# Side-chain swaps in a nanobody designed against nigroxin B

The surface covered by this binder was a largely helical face of nigroxin B, a basic phospholipase A2, where nonpolar side chains and cysteines lay among charged and polar residues. The binder was a nanobody (VHH) of 119 residues. Nothing was measured in a laboratory: every structure and outcome was a computed prediction.

Target sequence: NLIDFKNMIKCTNTRHWVSFTNYGCYCGYGGSGTPVDELDKCCQVHDKCYDTAKHVCKCSPSMTMYSYDCSEGKLTCKDNNTKCKDFVCNCDRTAALCFAKAPYNNKNFKIDPTKGCQ

Starting binder sequence: QLQLVESGGGLVQPGGSLRLSCEASGSVSSILDMAWYRQAPGKQRELVAWISSKGSTLYADSVKGRFTISRDNAKNTVYLQMNSLRPEDTAIYYCAATAFLGTSVDLHWGKGTPVTVSS

Residues were numbered sequentially along each chain, not by an antibody convention. In the starting model, the binder's CDR2 and framework residue Leu47 covered a patch that included target Thr52, Val56, Lys83, Asp86 and Phe87. CDR3 lay across target Glu38, Val45 and the stretch from Thr94 to Ala102, while CDR1 also reached Thr94. Each design was made from the best design so far, initially the starting binder, and compared with it.

(1) Ser56Lys, applied to the starting binder, yielded a far looser predicted binder. Ser56 in CDR2 had formed a hydrogen bond to target Asp86, whereas the lysine variant could not be placed reliably on the target. Although lysine can pair with aspartate, it may have been too long for a partner already within reach of serine.

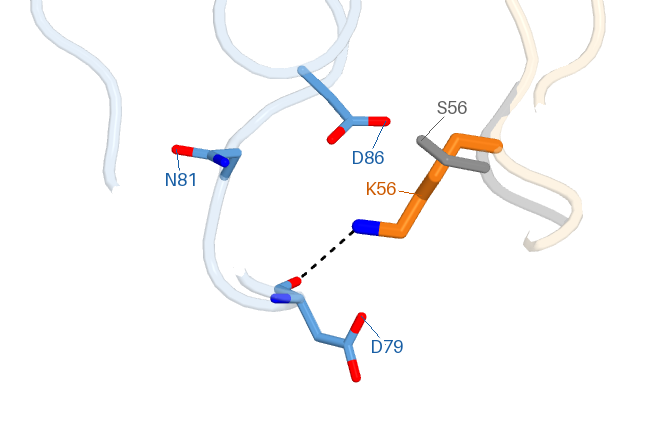
Ser56Lys, with the old side chain in gray, the new one in orange, and target Asp79, Asn81 and Asp86 in blue. In every panel, a dashed line is a polar contact in that particular model; the description keeps to bonds found in a majority of the models.

(2) When Val105Arg was made, predicted binding went down sharply. Val105 in CDR3 had nestled against target Val45, Thr94 and Cys98, and with arginine no dependable binding arrangement emerged. This mostly nonpolar site probably offered neither room for a long side chain nor compensation for burying its charge.

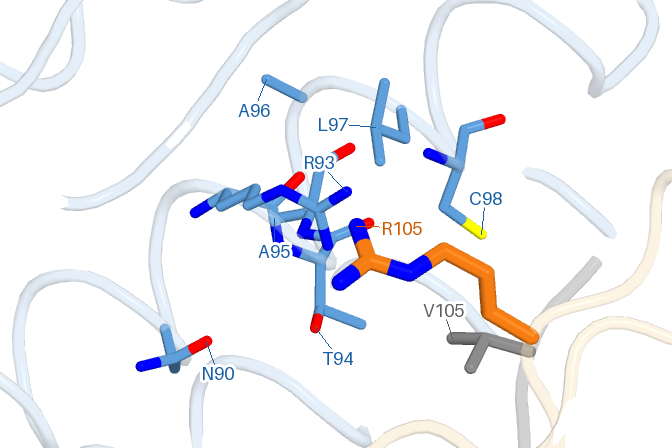
Val105Arg, overlaid on the earlier design's pose, with target Arg93, Thr94, Leu97 and Cys98.

(3) Leu32Val seemed to leave predicted affinity intact. Leu32 in CDR1 had rested against target Thr94, which the shorter valine only grazed. Close packing here therefore appeared dispensable, but the swap brought no advantage and was not kept.

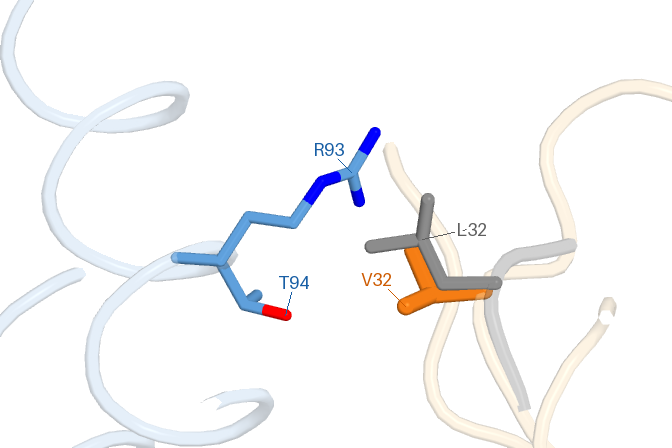
Leu32Val beside target Arg93 and Thr94.

(4) The computed verdict on Ser104Arg/Asp106Ser was greatly reduced binding. In CDR3, Ser104 had lain against target Glu38 and hydrogen-bonded to its backbone, while Asp106 had just brushed target Val45. The variant's position on the target was uncertain. Arginine may have been too bulky for the close approach that serine made, although this design could not separate the two swaps.

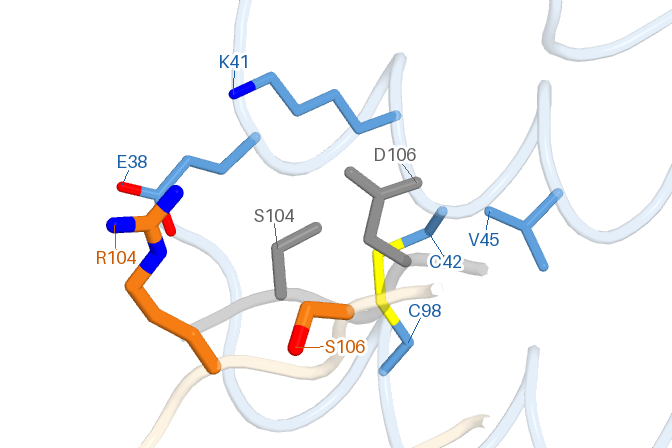
Ser104Arg/Asp106Ser, overlaid on the earlier design's pose, with target Glu38, Lys41 and Val45.

(5) The Leu58Tyr/Phe100Trp variant was predicted to bind much less tightly than the best design so far. Leu58 in CDR2 had fitted among target Val56, Cys57, Lys83 and Phe87, and Phe100 in CDR3 had covered target Leu97, Cys98 and Lys101. No trustworthy complex was obtained after the swaps. Both enlarged a side chain that was already well packed, so crowding at either site was plausible.

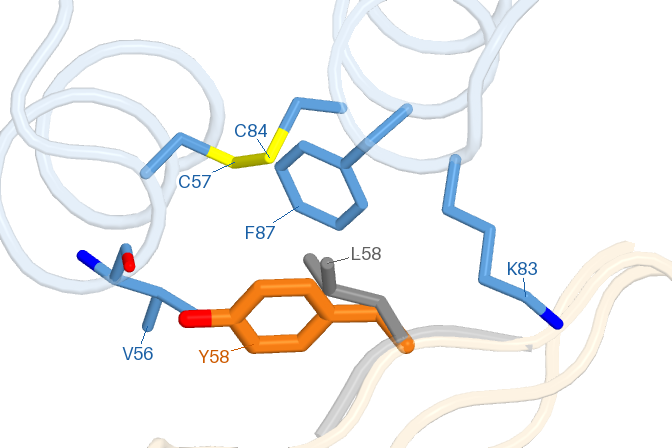
Leu58Tyr, overlaid on the earlier design's pose, with target Val56, Cys57, Lys83 and Phe87.

(6) The Leu32Lys/Ser52Arg variant looked, in the prediction, like a far worse binder than the best design so far. Leu32 had contacted target Thr94, and Ser52 in CDR2 had made glancing contact with target Asp86; the new side chains could not be located with confidence. The swaps brought two long, positive residues toward a helix bearing target Arg93, so repulsion or bulk may have outweighed any attraction to Asp86.

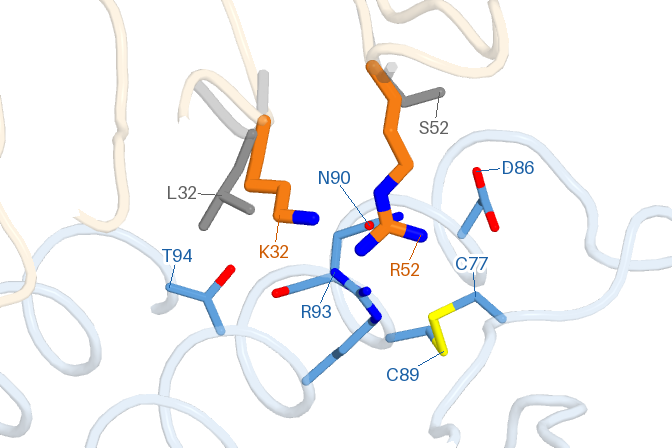
Leu32Lys/Ser52Arg, overlaid on the earlier design's pose, with target Asp86, Asn90, Arg93 and Thr94.

(7) Leu58Phe/Thr103Lys yielded a much looser binder in the model. Leu58 had occupied the patch around target Val56 and Phe87. Thr103 in CDR3 had hydrogen-bonded to target Glu38, leaned on Lys101 and formed a backbone-to-backbone hydrogen bond with Ala102. The variant had no well-defined binding mode. A rigid ring at position 58 or a positive charge near target Lys101 could each have been responsible.

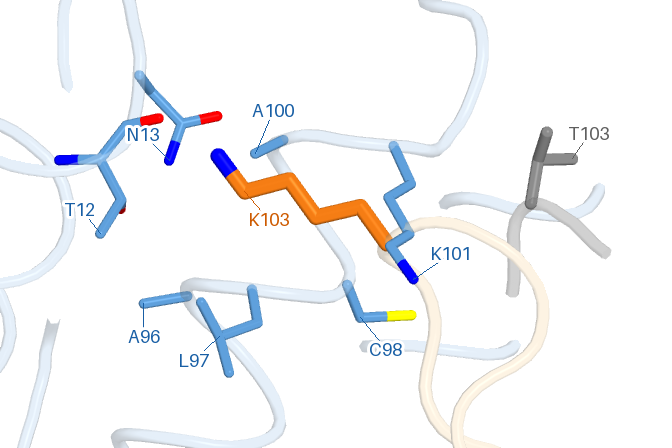
Thr103Lys, overlaid on the earlier design's pose, with target Leu97, Cys98, Ala100 and Lys101.

(8) With Leu107Tyr, predicted binding stayed about where it was. Leu107 in CDR3 had scarcely reached target Val45, whereas tyrosine lay against both Val45 and Lys48. Elsewhere, binder Asp61 gained a salt bridge to target Lys58, and binder Leu58 lost its contact with target Lys83. This position accepted a ring, but the added contacts gave no net benefit, and leucine was retained.

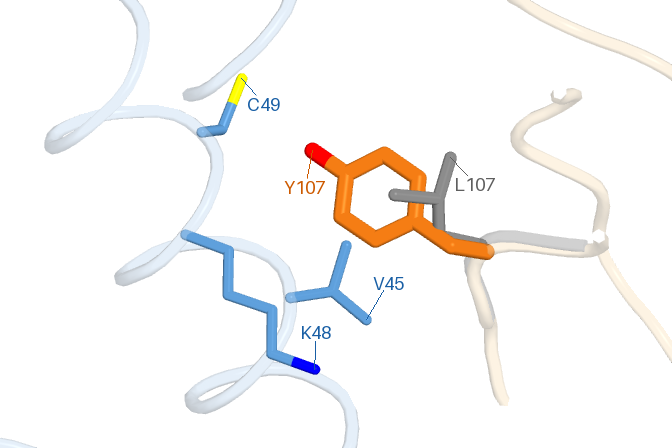
Leu107Tyr beside target Val45, Lys48 and Cys49.

(9) Leu32Val/Ser104Tyr seemed to diminish predicted affinity severely. Leu32 had met target Thr94 and Ser104 had bonded to the backbone of target Glu38, but the variant found no convincing placement. Because Leu32Val alone had been neutral, Ser104Tyr was the likelier cause. Together with design 4, this suggested that position 104 had little room for a large side chain.

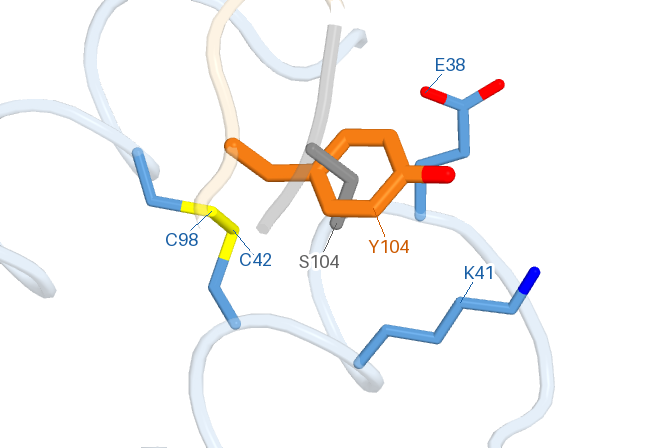
Ser104Tyr, overlaid on the earlier design's pose, with target Glu38, Lys41, Cys42 and Cys98.

(10) The verdict on Thr103Tyr/Val105Met was a large loss of predicted binding. Thr103 had engaged target Glu38, Lys101 and Ala102, and Val105 had filled the space by target Val45, Thr94 and Cys98. The new complex was too uncertain for contacts to be assigned. Methionine preserved nonpolar character, so size or shape at one or both positions was the more probable difficulty.

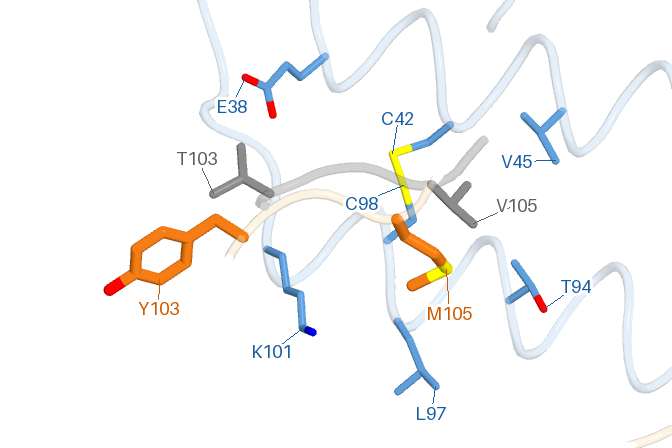
Thr103Tyr/Val105Met, overlaid on the earlier design's pose, with target Glu38, Val45, Thr94, Cys98 and Lys101.

(11) The Ser56Tyr variant was computed to bind far less tightly than the best design so far. Serine's hydrogen bond to target Asp86 gave way to a poorly defined interface. Tyrosine also carries a hydroxyl, but at the far end of a bulky ring. As with lysine in design 1, the result suggested that a hydrogen-bond donor here also had to be short.

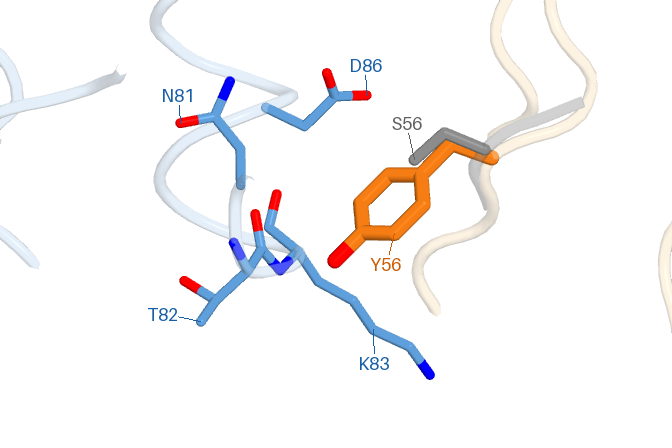
Ser56Tyr beside target Asn81, Thr82, Lys83 and Asp86.

(12) The Leu58Phe variant looked like a much worse predicted binder than the best design so far. Leucine had packed among target Val56, Cys57, Lys83 and Phe87, and phenylalanine alone left the binder without a reliable position. The patch apparently suited a branched aliphatic side chain better than a larger, flat ring. This swap was enough to account for design 7, leaving the effect of Thr103Lys unknown.

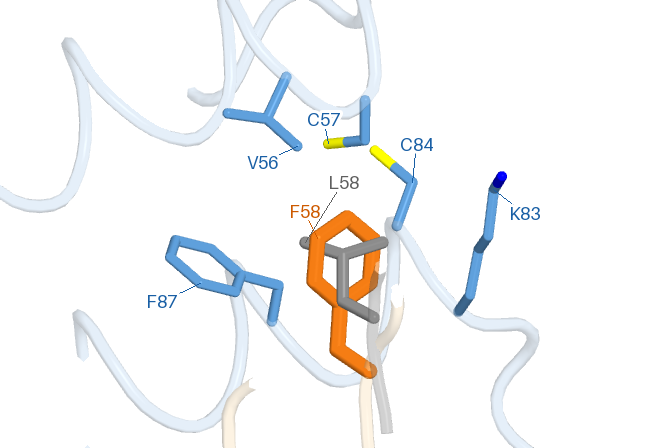
Leu58Phe beside target Val56, Cys57, Lys83 and Phe87.

(13) Thr103Ser yielded a tighter predicted binder, which became the best design so far. Serine kept the backbone hydrogen bond with target Ala102 but lost threonine's hydrogen bond to Glu38 and its contact with Lys101. The contacts thus did not explain the gain. Removing the methyl branch may have let the CDR3 loop settle more easily.

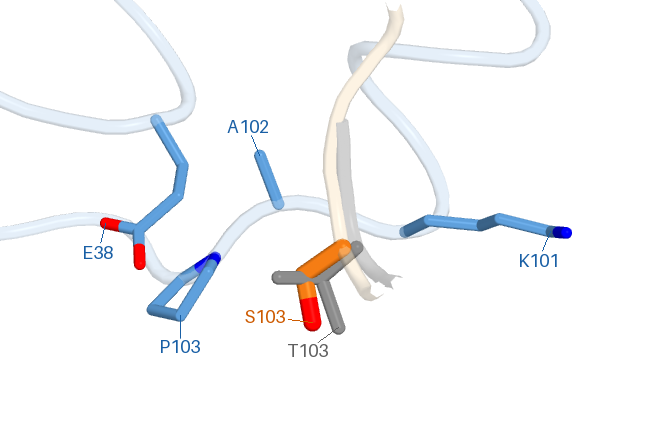
Thr103Ser beside target Glu38, Lys101, Ala102 and Pro103.

(14) When Leu101Glu was added, predicted binding went up, and the swap was carried forward with Thr103Ser. Neither leucine nor glutamate at this CDR3 position made a lasting contact with the target, so no direct interaction accounted for the result. Glutamate may have been better suited to a position facing solvent, or drawn from a distance to the basic target.

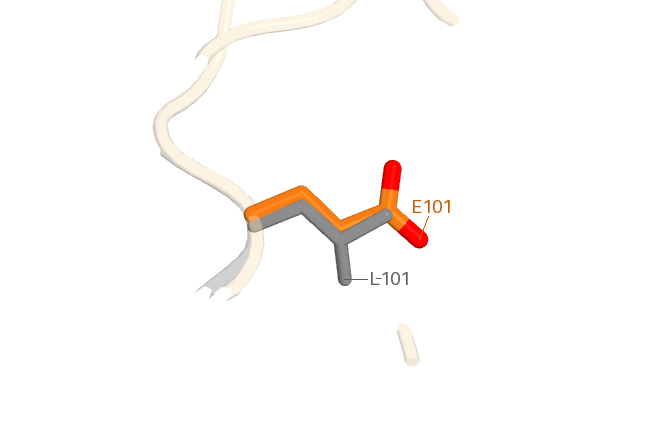
Leu101Glu on the binder, with no target residue near enough to be drawn.

(15) Val105Glu seemed to diminish modelled affinity greatly. Valine had still been seated against target Val45, Thr94 and Cys98, whereas the glutamate variant had no credible bound arrangement. Since arginine had also fared badly, the site probably required a compact, nonpolar residue and disfavored a charge of either sign.

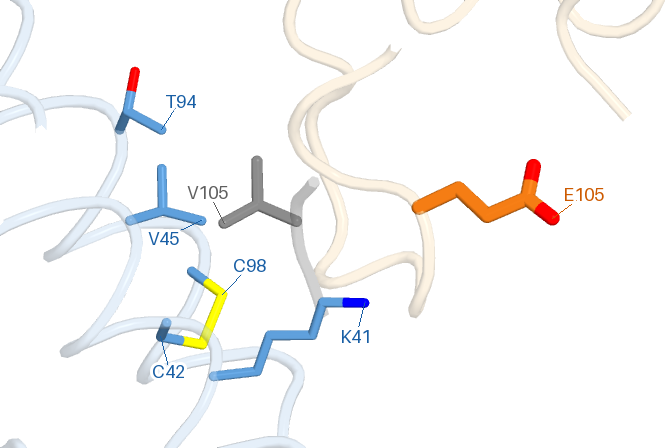
Val105Glu, overlaid on the earlier design's pose, with target Lys41, Val45, Thr94 and Cys98.

(16) The computed verdict on Thr98Lys/Leu107Glu was improved binding, and both CDR3 swaps were kept. Binder Thr98 had only skimmed target Thr94, while the new lysine lay against target Val45, presumably through the hydrocarbon part of its side chain. Leu107 had no persistent target contact by this stage, and neither did glutamate. The new packing was a possible source of the gain, but neither swap was tested alone.

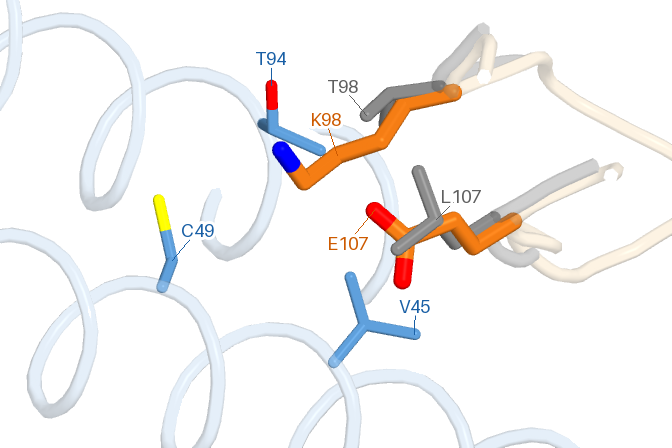
Thr98Lys/Leu107Glu with target Val45, Cys49 and Thr94.

(17) The Asp106Ser variant was predicted to bind about as tightly as the best design so far, and was not carried forward. Asp106 by then formed a salt bridge with target Lys41, which serine hardly touched. The bridge apparently contributed little, as is common for ion pairs exposed to water. This also pointed to Ser104Arg as the harmful swap in design 4, although the surrounding sequence had since changed.

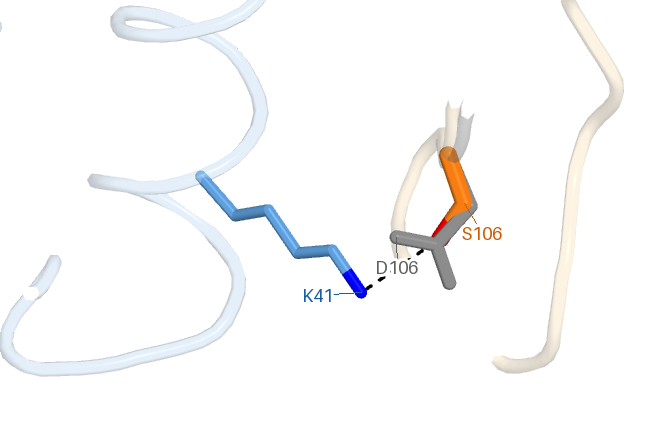
Asp106Ser beside target Lys41.

(18) The Phe100Trp/Val105Gln variant looked, as modelled, like a far worse binder than the best design so far. Phe100 had lain over target Leu97, Cys98 and Lys101, next to Val105 on target Val45, Thr94 and Cys98. With both replaced, the interface could not be defined reliably. A polar amide in valine's nonpolar site was a plausible cause, but the larger tryptophan ring, never tested alone, may also have contributed.

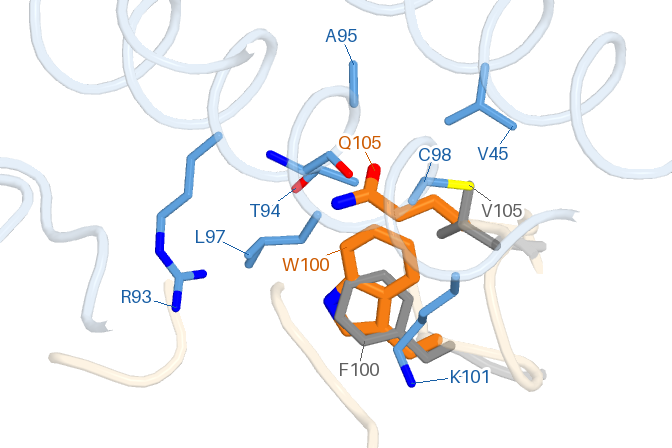
Phe100Trp/Val105Gln, overlaid on the earlier design's pose, with target Val45, Thr94, Leu97, Cys98 and Lys101.

The best design overall was design 16, which carried Thr98Lys/Leu101Glu/Thr103Ser/Leu107Glu. It was predicted to bind far better than the starting binder, and its interface was modelled with confidence. Although all four swaps lay in CDR3, the final model also showed Lys54 in CDR2 forming a salt bridge with target Asp79 and a hydrogen bond to the backbone of target Cys77.

Final binder sequence: QLQLVESGGGLVQPGGSLRLSCEASGSVSSILDMAWYRQAPGKQRELVAWISSKGSTLYADSVKGRFTISRDNAKNTVYLQMNSLRPEDTAIYYCAAKAFEGSSVDEHWGKGTPVTVSS

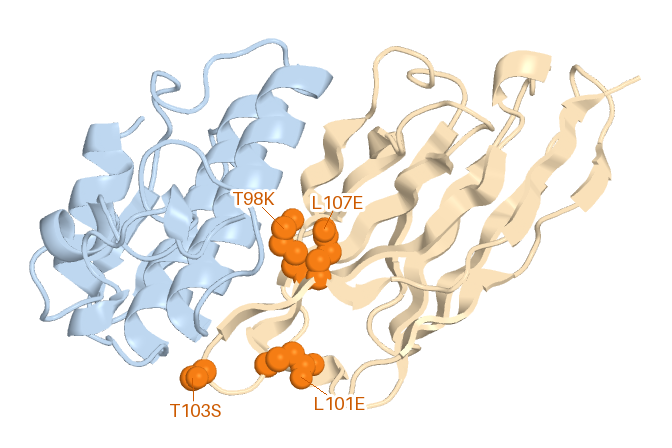
The whole final complex, with the target in pale blue, the binder in pale orange and the side chains changed by Thr98Lys/Leu101Glu/Thr103Ser/Leu107Glu as orange spheres.

Taken together, the predictions favored a binder that met this target's helices with closely fitting nonpolar side chains. The clearest cases were a compact valine at binder position 105, against target Val45, Thr94 and Cys98, and an aliphatic leucine at 58, against target Val56, Cys57 and Phe87. Binder Leu47, Trp50 and Phe100 supplied further packing, though their individual importance was not tested. Small polar residues were favored at the close hydrogen bonds: serine at 56 for target Asp86, at 103 for the backbone pairing with Ala102, and probably at 104 for the backbone of Glu38.

Binder positions 32, 106 and 107 tolerated some change, and new charges were accepted away from the tightest contacts, as glutamate at 101 and as lysine at 98 together with glutamate at 107. The predictions argued against a charge at 105, an aromatic ring at 58, and long or bulky side chains at 56 and probably 104.